Biochemist: An arginine stands out on this helical face of the target, a TetR family transcriptional regulator from Streptomycetaceae, where it meets both an aromatic ring and an acidic side chain of our nanobody.

The target sequence is MPRVPQEHTDARRRQILDAARRCFAANGFHATSMQDLLGAMGISAGAFYRYFSGKDELITAIAEETIARSAEDLARYFAQEPLPPLPELLSGVPSAPIAPMLDDETQDVLLQIWSESMRSPRLRASIQVGFTRLLGLLTELMGRYRDRGELPPDADLAACARAVVGLIQGYVLQRSVFDLDDPAPFSDGLRTLLTPRPPA

The starting nanobody is EVQLQASGGGLVQPGGSLRLSCAASGITGKILAMSWYRQAPGKQREVVATIVIGGYTKYQDSVEGRFTISRDMAKNTVYLQMNSLKPEDTAVYFCNAFILDRGLTDYWGQGTQVTVSS

Backbone model:
């Protein structure tokens, strides 16, 4: 009677996710067949179906994990102490600890997740949950900047947070699609745009 | 420890209304968002509505216009007002709180059954 330890089951699921992520990053969700995935993983269909019901469940699991990991990385960056001036915080995002976690594979997967969400209601719902959570984190952060006088007392904090998400998304796009890998020009531009003009 | 207490479920006829509530206690961090999820028999759990710390709300398309999420910040309580209920709204409803404490953590309440039948 074979007994499979729980840690072996978790390890196999992890192996499947990691291999699938690489395949999807390289070839895209649509161009990657189940046969391609099984071949790249080196496992049988039966072994795969013990963990996932199909390609769609696998894509959703990868998307949820990718979004959660990105949120944790952003949370760590935004939790820094002392909290720098807002222009410095935002202009530092391209060089921050999240840059290593947004390696080429992660960026390619994120872009494909965004595209696939237009055709998959389940994936769209997962992305929307991730965005609302990131908005919550950033709204709290914007409140700290308001409280120390860097934003107006009546600022719409959620609107500010949404704009910050747009900046981060735009950076990911420039790195992945336009091959603008050097973070310094993006950071310098942000710092220039966000630095208050001195009074006359 | 963080605890979420959900209540307000029940049996109701189509077209009826229910109000769910979820009280959070033991909060040691900052609640960034609160959500209602639901799970029908044989279906996966799905998000129904979310309210974010800044007041932003987001609804599942199938409930928008019929359901309203709101909160009482003084009581750390989130509500789901469900109007014009349909049989397809039948599910166990769960509240969730997304909290920044030492990290980013999801906390789940116990489910409350909502049944819509004639």
């Amino acid at each position: 009677m074979p007994r499979v330890p729980q840690e072996h089951t978790d390890a196999r699921r992890r192996q499947i996710l990691d291999a699938a992520r690489r395949c999807f990053a390289a070839n895209g969700f649509h161009a990657t067949s189940m046969q391609d995935l099984l071949g790249a993983m080196g496992i049988s269909a039966g072994a795969f179906y013990r963990y996932f019901s199909g390609k769609d469940e696998l894509i959703t699991a990868i998307a949820e994990e990718t979004i959660a990991r990105s949120a944790e990385d952003l949370a760590r960056y935004f939790a820094q102490e002392p909290l720098p001036p807002l222009p410095e915080l935002l202009s530092g995002v391209p060089s921050a600890p999240i840059a290593p976690m947004l390696d080429d594979e992660t960026q390619d997967v994120l872009l494909q997740i965004w595209s696939e969400s237009m055709r998959s209601p389940r994936l769209r719902a997962s992305i929307q949950v991730g965005f609302t959570r990131l908005l919550g984190l950033l709204t709290e952060l914007m409140g700290r900047y308001r409280d120390r006088g860097e934003l107006p007392p009546d600022a719409d904090l959620a609107a500010c947070a949404r704009a910050v998400v747009g900046l981060i998304q735009g950076y990911v796009l420039q790195r992945s699609v336009f091959d603008l890998d050097d973070p310094a020009p993006f950071s310098d531009g942000l710092r220039t745009l966000l630095t208050p003009r001195p009074p006359a | 420890e963080v605890q979420l207490q959900a209540s307000g479920g029940g049996l109701v006829q189509p077209g009826g209304s229910l109000r769910l509530s979820c009280a959070a206690s033991g909060i040691t961090g900052k609640i960034l968002a609160m959500s209602w999820y639901r799970q029908a028999p044989g279906k996966q759990r799905e998000v129904v509505a979310t309210i974010v710390i800044g007041g932003y709300t987001k609804y599942q398309d199938s409930v928008e216009g019929r359901f309203t999420i709101s909160r009482d910040m003084a009581k750390n309580t989130v509500y789901l007002q469900m109007n014009s209920l349909k049989p397809e709204d039948t599910a166990v409803y769960f509240c969730n709180a997304f909290i920044l404490d030492r990290g980013l953590t999801d906390y789940w309440g116990q489910g409350t059954q909502v049944t819509v039948s004639s």

Structural biologist: That is the target's Arg133, numbering sequentially along each chain rather than by an antibody scheme. The structures and binding effects here may be plausible, but all are computed, not measured.

Biochemist: The first step combines G54L, F98Y and L104G in the nanobody. What do the original residues touch?

Structural biologist: Gly54 grazes the target's Thr139 and Ala158, Phe98 rests against its Arg133, and Leu104 covers its Ala71, Glu72 and Ala75. The modelled interaction gets weaker, with no dependable pose. Stripping away the leucine's nonpolar surface could contribute, but the three mutations can't be separated.

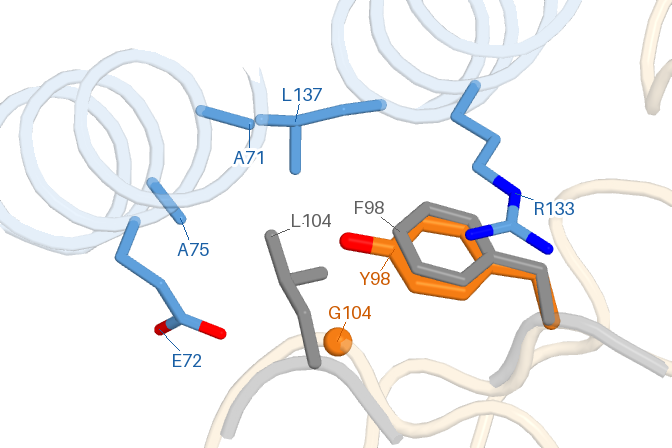
F98Y and L104G overlaid on the earlier pose near Ala71, Glu72, Ala75 and Arg133, with old side chains gray, new ones orange and target residues blue. Dashes in these pictures mark polar contacts in a single prediction; the text goes by what most predictions agree on, which may be fewer bonds.

Biochemist: What about L32S with Y56H?

Structural biologist: Leu32 in CDR1 lies on the target's Gly136 and Leu137, and Tyr56 in CDR2 on its Leu135. The modelled interaction becomes much weaker, and the placement is uncertain. Smaller, more polar side chains probably cover this greasy patch poorly.

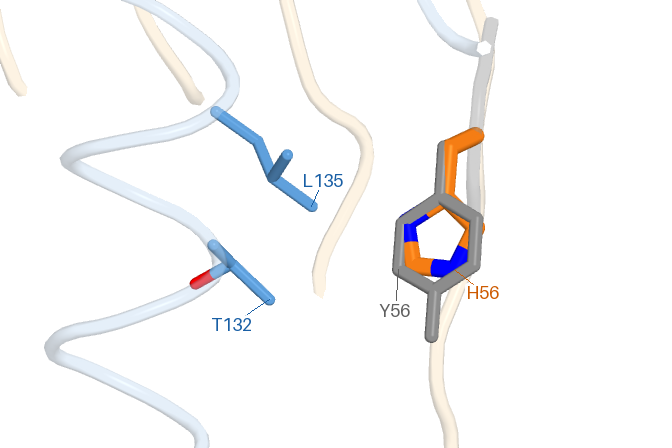
Y56H overlaid on the earlier pose, near target Thr132 and Leu135.

Biochemist: And K30V, V52Y and F98W?

Structural biologist: Lys30 forms a salt bridge with the target's Glu140, Val52 contacts its Thr132 and Leu135, and Phe98 meets its Arg133. This gives a far weaker modelled interaction and no reliable structure. The lost charge pair or crowding by bigger rings might be responsible.

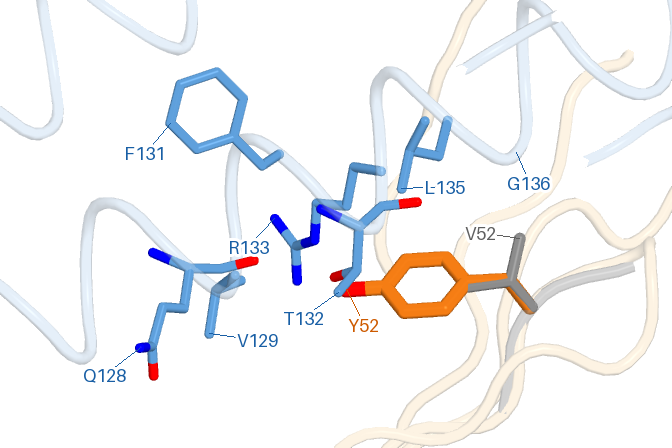
V52Y overlaid on the earlier pose, near target Phe131, Thr132 and Leu135.

Biochemist: Suppose we pair I53L with L104F.

Structural biologist: Ile53 sits against the target's Gly136 and Thr139, while Leu104 in CDR3 covers the patch around its Ala75. The modelled interaction weakens sharply, leaving the pose unresolved. Both replacements are hydrophobic, so shape may matter here.

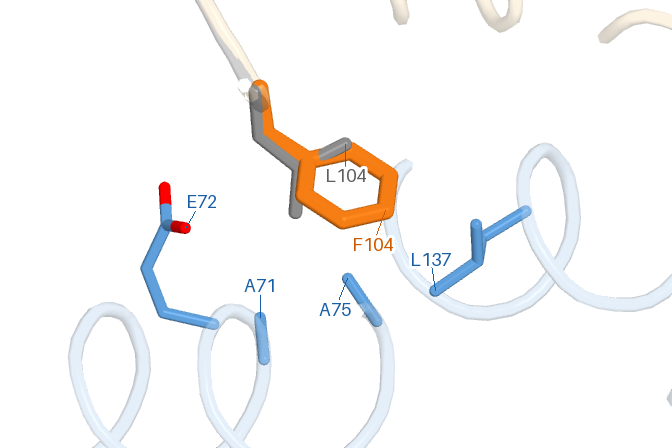
L104F overlaid on the earlier pose, near target Ala71, Glu72 and Ala75.

Biochemist: How do R102P, L104F and D106E fare?

Structural biologist: Arg102 has no lasting target contact, Leu104 has the same patch, and Asp106 makes a salt bridge to the target's Arg133. Again the modelled interaction is much weaker, with no trustworthy arrangement. Proline could bend CDR3 differently, and glutamate's extra carbon could misplace the charge.

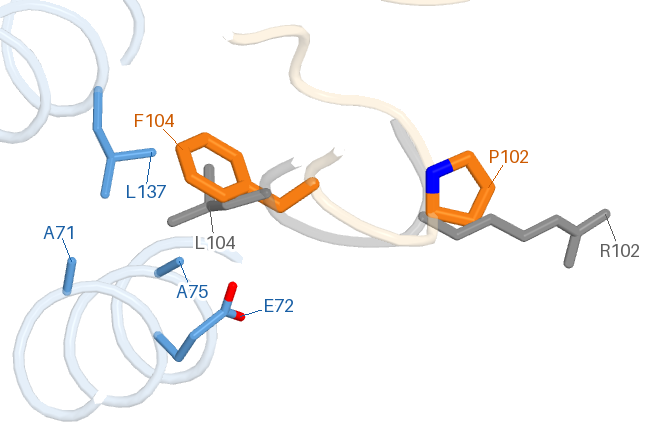
L104F and R102P overlaid on the earlier pose, near target Ala71, Glu72 and Ala75.

Biochemist: What does D106S do alone?

Structural biologist: It removes the carboxylate paired with the target's Arg133. The modelled interaction gets far weaker, and the nanobody has no settled position. Serine is short and neutral, so I infer that this salt bridge helps anchor the complex.

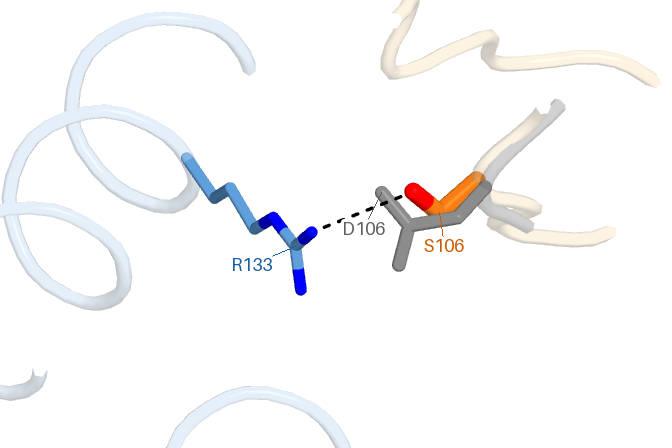
D106S beside target Arg133.

Biochemist: And L104F alone?

Structural biologist: Only the leucine against the target's Ala71, Glu72 and Ala75 changes. The modelled interaction weakens, and the pose is doubtful. A rigid ring may fit that surface less well than leucine does. Both combinations containing L104F fall further, hinting that their other mutations add harm.

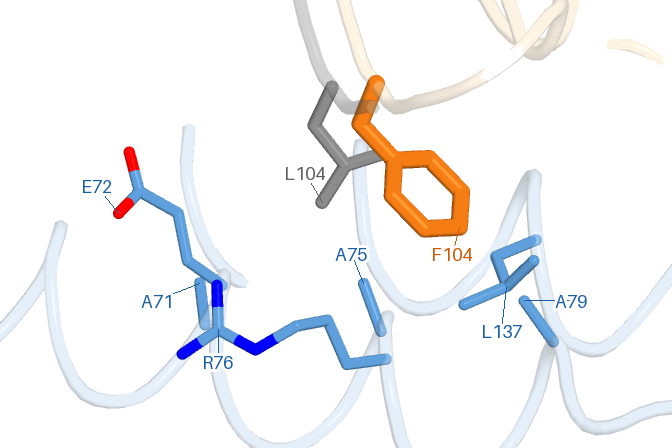
L104F near target Ala71, Glu72, Ala75 and Leu137.

Biochemist: Next come L32P, Y56R and L100M.

Structural biologist: Leu32 and Tyr56 cover the target's stretch from Leu135 to Leu137, and Leu100 just brushes its Leu137. A much weaker modelled interaction follows, without a credible pose. Proline may distort CDR1, and arginine brings charge to a nonpolar contact.

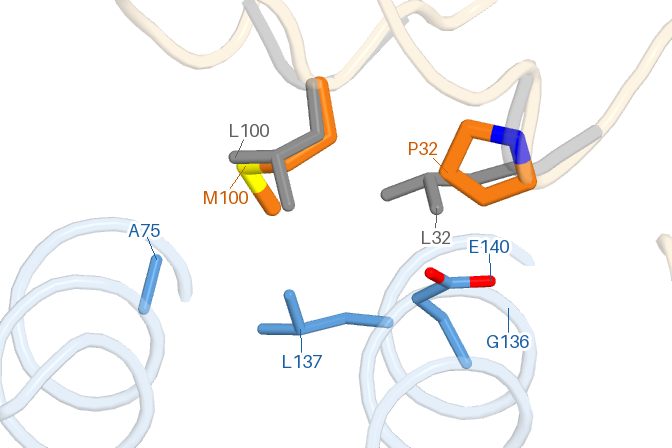
L32P and L100M overlaid on the earlier pose, near target Gly136 and Leu137.

Biochemist: What happens with N96E and L104Y?

Structural biologist: Asn96 lightly touches the target's Arg133, and Leu104 lies by its Ala75. The modelled interaction turns far weaker, and the geometry is unclear. An acid near arginine sounds attractive, but any benefit could be masked by another ring at position 104.

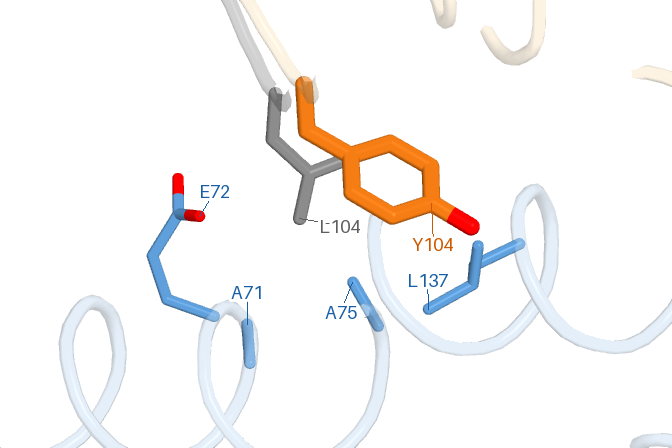
L104Y overlaid on the earlier pose, near target Ala71, Glu72 and Ala75.

Biochemist: Take K30Y, L32R and L104N.

Structural biologist: These replace the partner of the target's Glu140 and the leucines on its Leu137 and Ala75 patches. The modelled interaction gets much weaker, with no convincing placement. Losing a charge pair while making two nonpolar contacts polar is a likely cause.

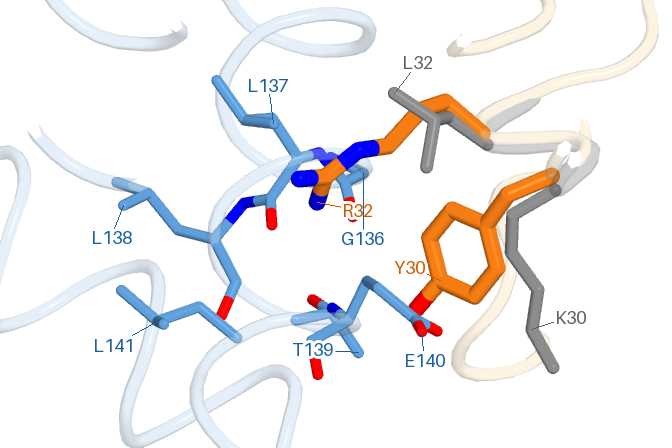
L32R and K30Y overlaid on the earlier pose, near target Gly136, Leu137 and Glu140.

Biochemist: What about K58T?

Structural biologist: Lys58 in CDR2 leans on the target's Gln128. The modelled interaction gets much stronger, and this replaces the starting design as the running best. Thr58 only skims the target's Gln128 and Thr132, so added contact doesn't explain it. Perhaps a long, positive side chain is awkward on this arginine-rich face.

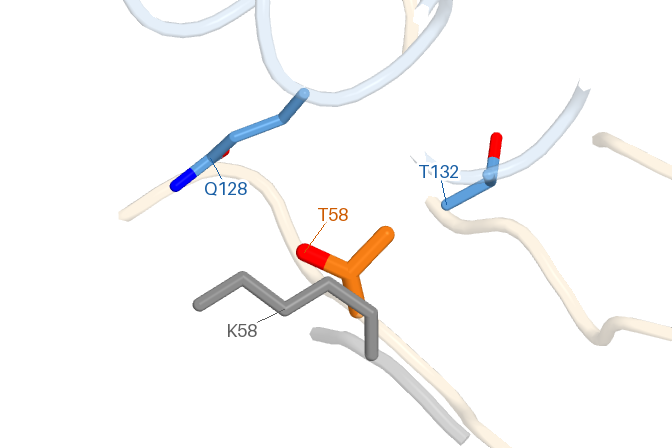
K58T near target Gln128 and Thr132.

Biochemist: On that background, how do L32H, I53H and F98E do?

Structural biologist: Leu32 and Ile53 flank the target's Gly136, and Phe98 lies against its Arg133. Compared with the running best, the modelled interaction is far weaker and the pose indeterminate. Glycine leaves the helix surface exposed, which probably suits nonpolar partners better than histidines, and glutamate can't supply a ring's flat face.

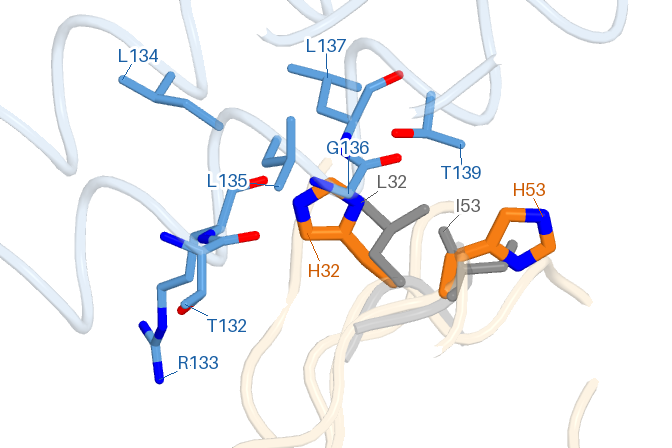
L32H and I53H overlaid on the earlier pose, near target Gly136, Leu137 and Thr139.

Biochemist: Then A33V with M34T?

Structural biologist: Neither CDR1 residue touches the target consistently. The modelled interaction strengthens, and both mutations join the running best. Val33 now reaches the target's Thr132 and Arg133, while Thr34 makes no regular contact. Valine may fill a small gap, though threonine could help indirectly.

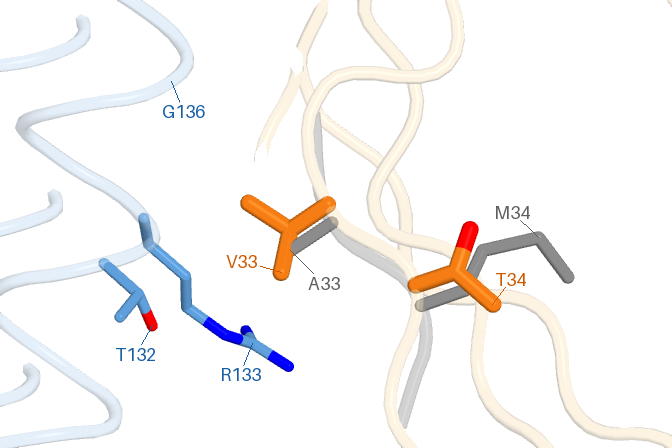
A33V and M34T near target Thr132, Arg133 and Gly136.

Biochemist: What of K30R, T50A and N96Q?

Structural biologist: Lys30 pairs with the target's Glu140, Thr50 rests on its Thr132, and Asn96 grazes its Arg133. The modelled interaction gets stronger, so all three carry forward. Arg30 keeps the salt bridge and Gln96 the light touch, but Ala50 loses its contact, and Val33 slips off the target's Arg133. The contacts don't account for the gain, and no single mutation can take credit.

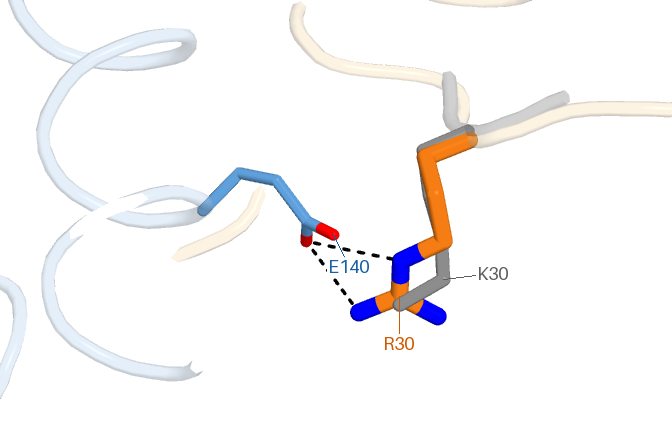
K30R beside target Glu140.

Biochemist: And R30K, T58L and I99V?

Structural biologist: Arg30 bridges to the target's Glu140, Thr58 skims its Gln128 and Thr132, and Ile99 has no stable contact. The modelled interaction is about the same, so the running best stays. Lys30 touches the glutamate without a salt bridge, Leu58 sits more firmly on both neighbours, and Val99 remains out of contact. The effects may be small or may cancel.

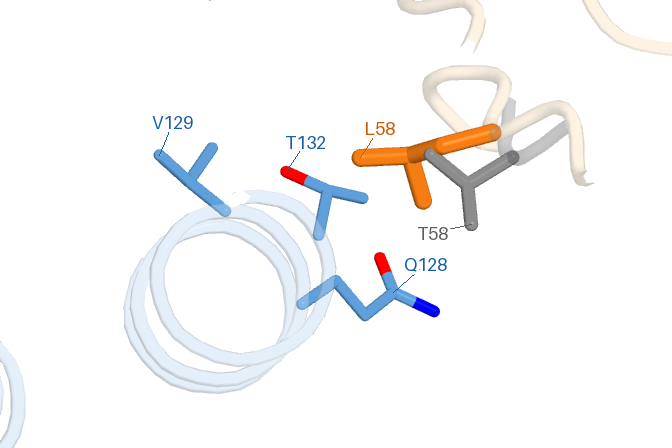
T58L near target Gln128, Val129 and Thr132.

Biochemist: Which design is best overall?

Structural biologist: The one carrying K30R, A33V, M34T, T50A, K58T and N96Q. Its modelled interaction is much stronger than the starting design's, and its interface is predicted with confidence.

Its sequence is EVQLQASGGGLVQPGGSLRLSCAASGITGRILVTSWYRQAPGKQREVVAAIVIGGYTTYQDSVEGRFTISRDMAKNTVYLQMNSLKPEDTAVYFCQAFILDRGLTDYWGQGTQVTVSS

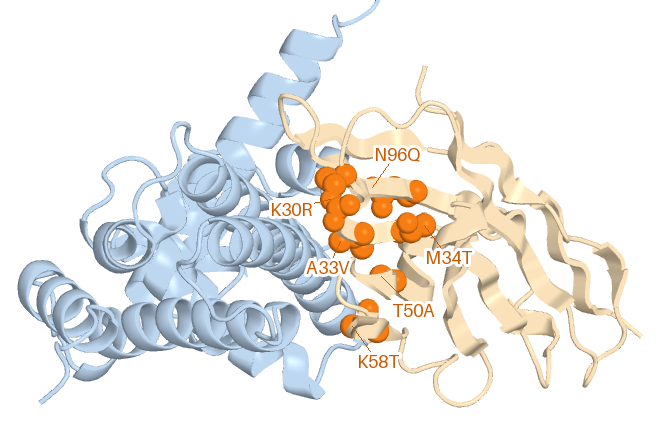
The final complex, with the target pale blue, the nanobody pale orange and side chains that differ from the start as orange spheres.

Biochemist: So what does this target want from a binder?

Structural biologist: The predictions favor charged partners around a closely fitted nonpolar core. The target's Arg133 takes the binder's Asp106 and Phe98, and its Glu140 takes a positive residue at 30. The binder's Leu32, Val33, Val52, Ile53 and Tyr56 cover the helix around target Thr132 to Thr139, while its Leu104 meets target Ala75 and Leu137. From the framework, Gln44 hydrogen-bonds to target Arg122, Asp61 pairs with target Arg124, and Val47 contacts target Ala125 and Val129.

At binder position 58, the predictions favor threonine over lysine, and leucine appears tolerated. They argue against removing the acid at 106 or putting an aromatic ring at 104. Polar or bulkier replacements in the core also look unfavorable, though that evidence comes only from combined mutations.